Designing a minibinder against MoeZ

We start with a 74-residue minibinder built on three helices. Its target is MoeZ, a putative adenylyltransferase/sulfurtransferase from Pseudomonadota, possibly just one domain of that protein.

Here is the target: MKTFDDMIAECLEQGVQELMPWDLSEWLEEATRKSPILLDIREPYEYQQFHLENSINVPRGILESACEYGYEETVPEMACSRERDIVLICRSGKRSVLAAYTLHQMGFHNTISLKTGVKGWNDFDQPMINNESAEVDLDEVDAILTEKPTPAQLGVKI

And here is the starting design: GEESLREWFEEILEEMRKNPAKFGIFLKKALKKLKKKYRDEGFTDEEIQIVFAFFKEARKIKKEYEEEEEEEEQ

Modelled complex:
């Protein structure tokens, strides 16, 4: 049986690229370098609370069809962007590794996963906005991102 | 490893507390070491937690210094 971590390790072994929040921050500040597409694959309720400025939300569950023409969920900006650099973003950088692998197989050969996700971005003191485009308080984001699993979520039976 | 990284960050944080006006210099020093370690060794999950605990503490030091500067200017 493969675990989630086993699947991630296999994707990395197959060549999925990662970058750290400080690498992405430097990239976004380079005036002469074309910015990557910032693709946030979290669920809409996660995205609406806080996300990187200029990011696009395509939840993981619709990612494949959203990135091709011909579906009701097609996101045209993604379907036409196989030549672009694409940074995939999730909560902690795990889901995004699998998503980067998936898009690479679909012809998006410049996919890169943000290691540590929005949690690392926030912990590296980088700004995020909400759906009203207002900057969010980094300490409030940290409180949301450090919530612990319940006993039921840990598999503890009473 | 993890113990060495934790000890080094504690030293940097102490220097930041003593000389918060030099915050940017200490942050660049820490970032240079982190980039080298990641390139050479990567990070374990435990090391990542230590790294971001450092950045959280550094942020607190910066905020306190900037608030003191604003109050003195007003």

Nothing is measured in a lab here: the structures and the outcomes are all computed predictions.

The binder faces the target with its second and third helices and the loop between them. Its L31, L34, K35, F43 and F55 gather around the target's W22, with L31 and F55 also reaching the target's F124. Binder Y38 lies against target M20 and K115, while binder I48 and F52 both meet target T116. Farther along the third helix, the binder's K56, R59 and K63 face a run of target aspartates: D123, D125, D139 and D142. We make each change on the best design so far, and judge it against that design.

Design 1. With Y38->W, predicted binding improves over the starting design. In the second helix, the tyrosine rests on the target's M20 and K115, and the tryptophan keeps both while extending to E18. The broader ring probably covers more of this surface, although nearby contacts also shift, and binder K56 loses its salt bridge to target D123. We carry W38 forward.

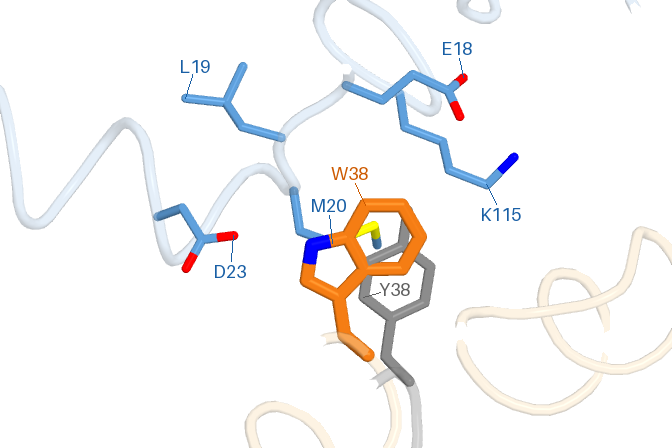
Y38->W near the target's E18, M20 and K115, with the old side chain in gray, the new one in orange and target residues in blue. Dashes in these pictures mark polar contacts in a single prediction; a bond that most other predictions lack is treated as absent in the text.

Design 2. The L31->E variant shows much poorer predicted binding. This second-helix leucine lies across the target's W22 and F124, whereas glutamate touches only F124. The likely cost is twofold: we lose packing on the tryptophan, and we put a charge that prefers water against an aromatic surface. We keep the leucine.

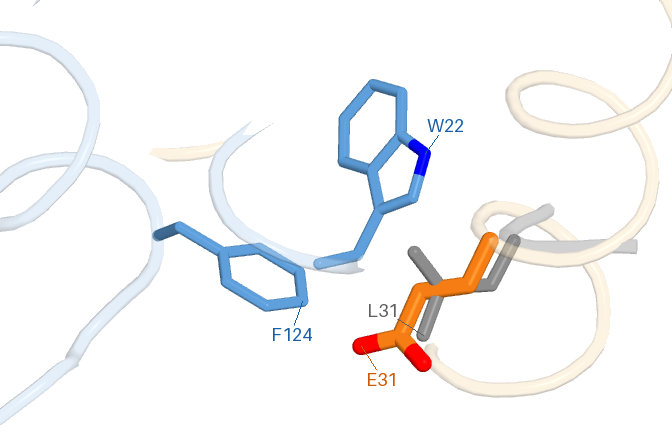
L31->E beside the target's W22 and F124.

Design 3. With L34->Y, the modelled binder grips the target far worse. The leucine, a turn farther along the helix, contacts the target's W22. Tyrosine does too, and adds F124, but the binder's L31 and K35 both come off W22. It looks as though the big ring wins its extra contact at its neighbors' expense, so L34 stays.

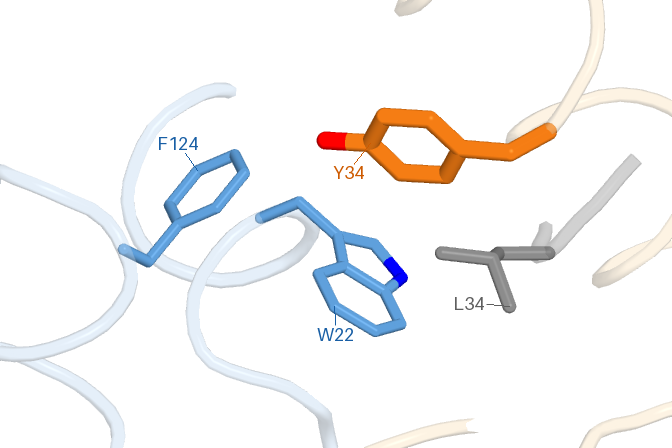
L34->Y with the target's W22 and F124.

Design 4. Under F55->H, the computed affinity moves downward. From the third helix, the phenylalanine touches both W22 and F124 on the target, and histidine holds on to F124 alone. A smaller, more polar ring seems a poorer partner for this hydrophobic pair, and we set it aside.

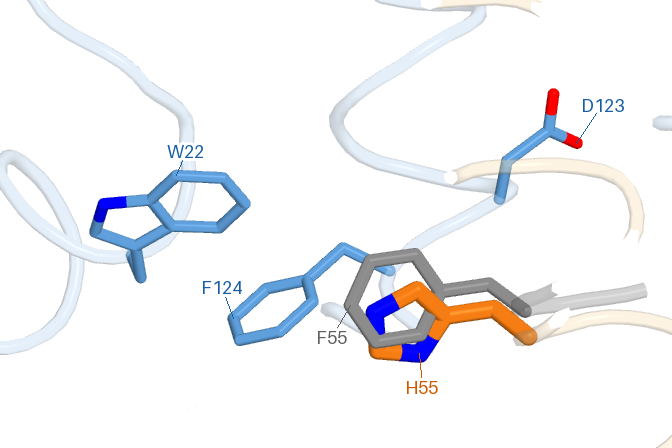
F55->H near the target's W22, D123 and F124.

Design 5. For F43->K, the predicted verdict is destabilizing for binding. This loop phenylalanine sits against the target's M20 and W22, while lysine reaches only M20. The pose shifts as well, with binder L34 leaving target W22 and binder W38 leaving target E18 and M20. We can infer that the ring helps seat this end of the interface in a way a flexible, charged chain cannot. F43 remains.

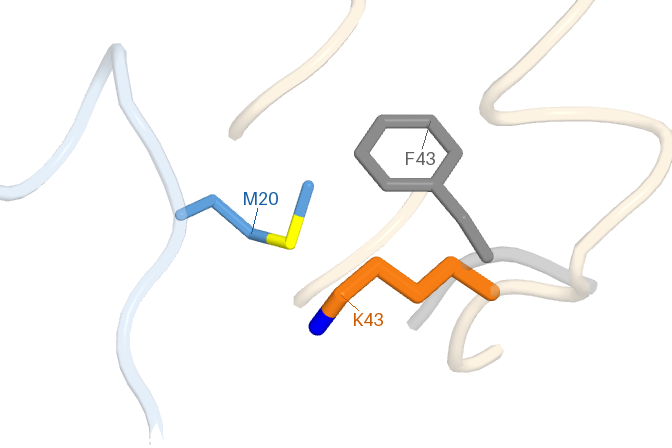
F43->K beside the target's M20, with the old binder superimposed on the new pose.

Design 6. The E3->Q variant is expected to bind about as well as the best design so far. Position 3 is in the binder's first helix, where neither glutamate nor glutamine makes lasting contact with the target. Removing a charge so far from the interface seems to matter little, and we do not adopt the change.

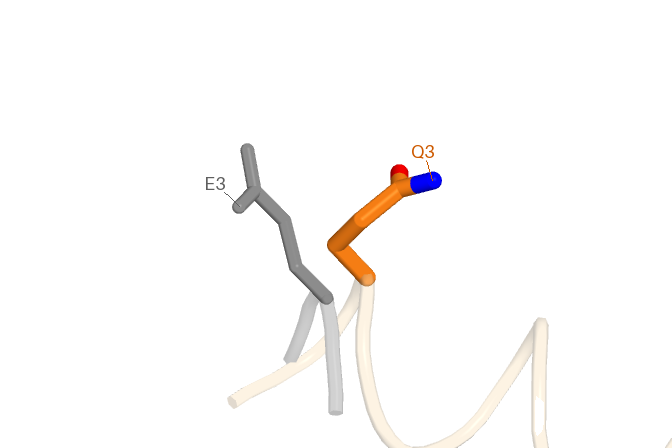
E3->Q, with no target residue near enough to draw.

Design 7. For R59->V, the prediction is unchanged binding. In the best design so far, this third-helix arginine hydrogen-bonds to the backbone of the target's N122 and D123 and forms a salt bridge with D125. Valine simply leans on D125. Meanwhile, binder V51 picks up target W22, and binder F52 picks up target M20 and P21. That packing may offset the lost bonds, or those bonds may be worth little when water competes for them. With no gain, we keep R59.

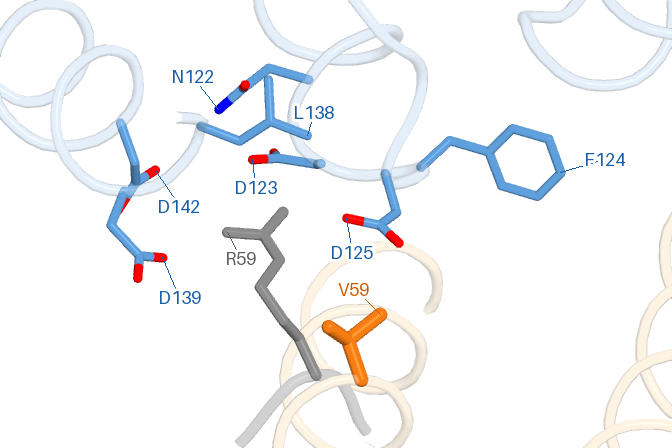
R59->V among the target's N122, D123, D125 and neighboring residues.

Design 8. The F55->Y variant shows poorer predicted binding. Like histidine before it, tyrosine retains the target's F124 but gives up the phenylalanine's contact with W22. One replacement is smaller and the other larger, yet both bring polar atoms, which suggests that this spot prefers a wholly nonpolar ring. Phenylalanine stays.

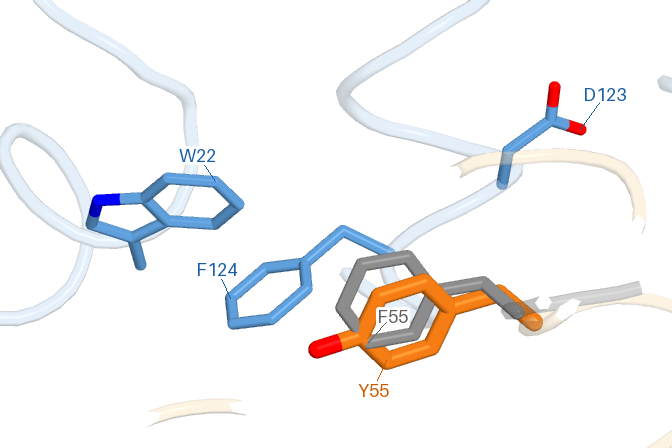
F55->Y alongside the target's W22, D123 and F124.

Design 9. With L34->K, the binder is expected to grip the target worse. Lysine keeps the leucine's contact with target W22 and stretches to F124, and once again the binder's L31 and K35 lose W22. The pose shifts, and a new salt bridge between binder D45 and target K115 does not make up the difference. Lysine and tyrosine are chemically very different, so their longer reach is the likelier shared problem. We discard the change.

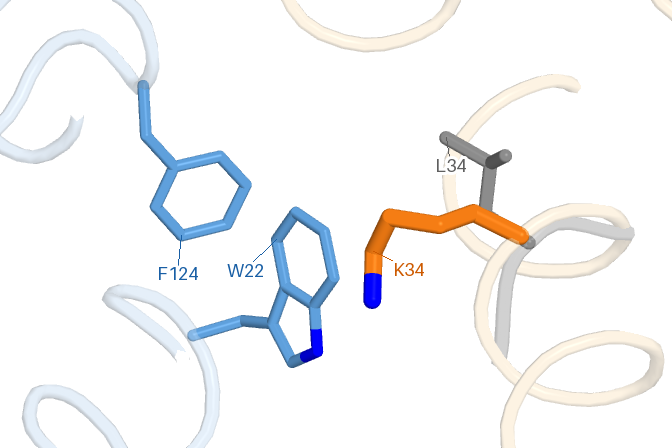
L34->K with the target's W22 and F124, the old binder overlaid on the new pose.

Design 10. Under L34->V, the predicted affinity moves sharply upward. Valine touches the target's W22, just as leucine does, and the differences appear around it. Binder V51 now meets W22, and binder F52 gains target M20 and P21, while the binder's W38, F43 and I48 let go of target E18, W22 and T116, respectively. A shorter side chain plausibly lets the binder settle around the tryptophan, where longer ones crowd it. But the same new contacts appear with R59->V for no predicted benefit, so they cannot be the whole explanation. We carry V34 forward with W38.

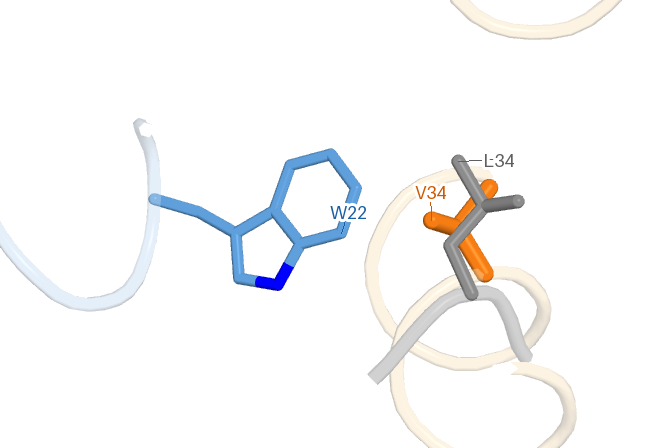
L34->V next to the target's W22.

Design 11. K63->R comes out as neutral for predicted binding. In the best design so far, this third-helix lysine forms salt bridges with the target's D137 and D139, and arginine forms the same ones. One positive side chain apparently stands in for the other, and we leave the lysine in place.

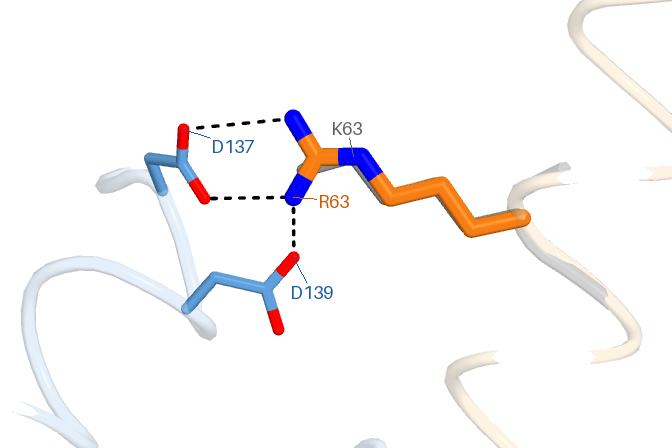
K63->R facing the target's D137 and D139.

Design 12. The K35->M variant is predicted to bind less avidly than the best design so far. This second-helix lysine does double duty: its chain lies along the target's W22, and its charged tip pairs with the target's E26. Methionine preserves the packing but cannot make the salt bridge. That loss is a plausible cause, though neighbors move too, with binder L31 leaving W22 and binder W38 leaving target K115. We keep K35.

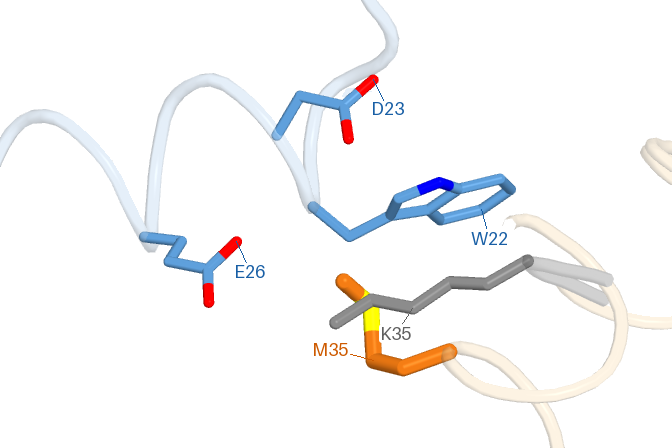
K35->M near the target's W22, D23 and E26.

Design 13. With E71->A, computed binding is unchanged. We are near the end of the binder's third helix, where neither glutamate nor alanine has a steady partner on the target. Both suit a helix, so there is little reason to expect a difference. The glutamate stays.

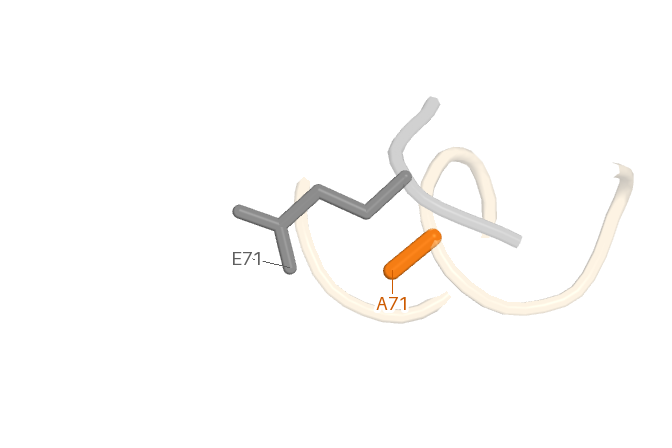
E71->A, with no target residue close enough to be shown.

Design 14. The K63->Y variant shows about the same predicted binding. The lysine's salt bridges to target D137 and D139 disappear, and tyrosine instead hydrogen-bonds to the target's D125 and rests against D125 and L138. Since lysine, arginine and tyrosine all fare alike, positive charge seems optional at this edge of the interface. We stay with K63.

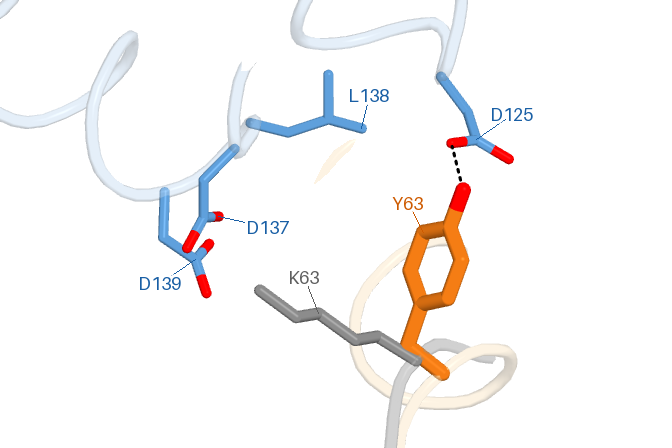
K63->Y among the target's D125, D137, L138 and D139.

Design 15. With F52->Q, the modelled grip on the target is far worse. This third-helix phenylalanine nestles among the target's M20, P21, W22, T116, G120 and D123. Glutamine keeps T116, touches F124 and hydrogen-bonds to D123, but abandons the stretch from M20 to W22. The binder's V51 and F55 lose W22 as well. A hydrogen bond appears to be poor compensation for a ring that fills the middle of the interface, so F52 remains.

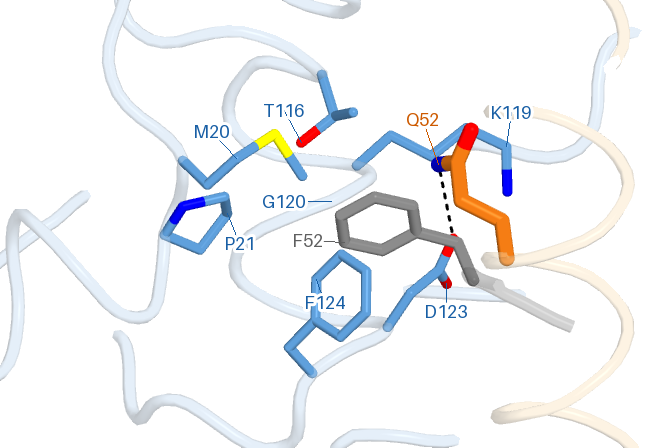
F52->Q surrounded by the target's M20, P21, T116, G120, D123 and F124.

Design 16. Under R59->D, the expected affinity moves steeply downward. By now the arginine hydrogen-bonds to the backbone of target N122, lies against D125 and L138, and pairs with D139. Aspartate loses all of this and puts a negative charge beside the target's D125. Salt bridges from binder K62 to target D125 and from binder K63 to target D137 also go. Because neutral valine is tolerated here in an earlier design, repulsion is a likelier explanation than the absence of arginine alone. We keep R59.

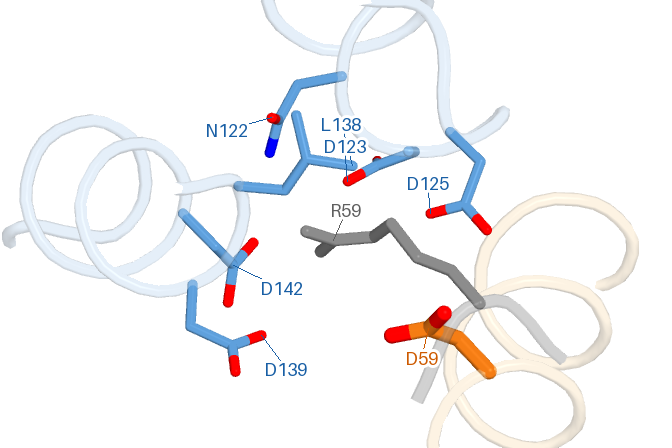
R59->D facing the target's N122, D125, L138 and D139.

Design 17. For I48->T, the predicted verdict is stabilizing for binding. Early in the third helix, the isoleucine rests against the target's K115, while threonine only grazes K115 and T116. The contacts do not explain the gain. A smaller, more polar side chain may simply be more comfortable beside these polar residues, but that is a conjecture. We carry T48 forward.

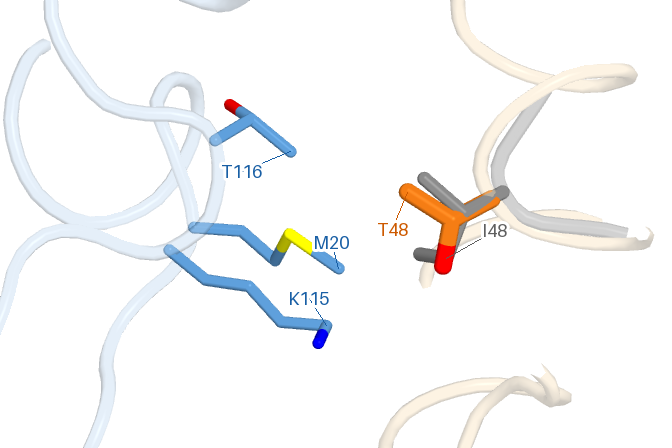
I48->T near the target's M20, K115 and T116.

That makes design 17 our best overall, combining Y38->W, L34->V and I48->T. It is predicted to bind far better than the starting design, and its interface is modelled with confidence.

Here is its sequence: GEESLREWFEEILEEMRKNPAKFGIFLKKALKKVKKKWRDEGFTDEETQIVFAFFKEARKIKKEYEEEEEEEEQ

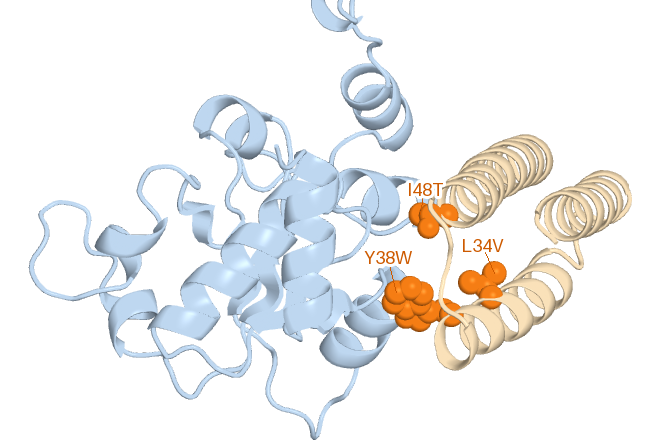
The whole final complex, with the target in pale blue, the binder in pale orange and the side chains that differ from the start as orange spheres.

So what does this target want from a binder? Above all, the predictions favor well-fitted hydrophobic packing around the target's W22 and its neighbors M20 and F124. On the binder, that means leucine at 31 and phenylalanines at 43, 52 and 55, where every polar or charged replacement we try lowers predicted binding. Size matters too. Binder position 34 does best with a compact valine, and worse with side chains that reach farther than leucine, while position 38 benefits from a broad tryptophan against the target's M20 and K115.

Around that core, the predictions favor lysine at binder position 35, where it can both lie on target W22 and pair with E26, and threonine over isoleucine at 48. The target's acidic patch is more permissive, accepting arginine or valine at binder position 59 and lysine, arginine or tyrosine at 63. The changes away from the interface, at 3 and 71, make no clear difference. What the predictions tell us to avoid is polarity in the hydrophobic core, crowding at binder position 34, and a negative charge at 59, facing the target's aspartates.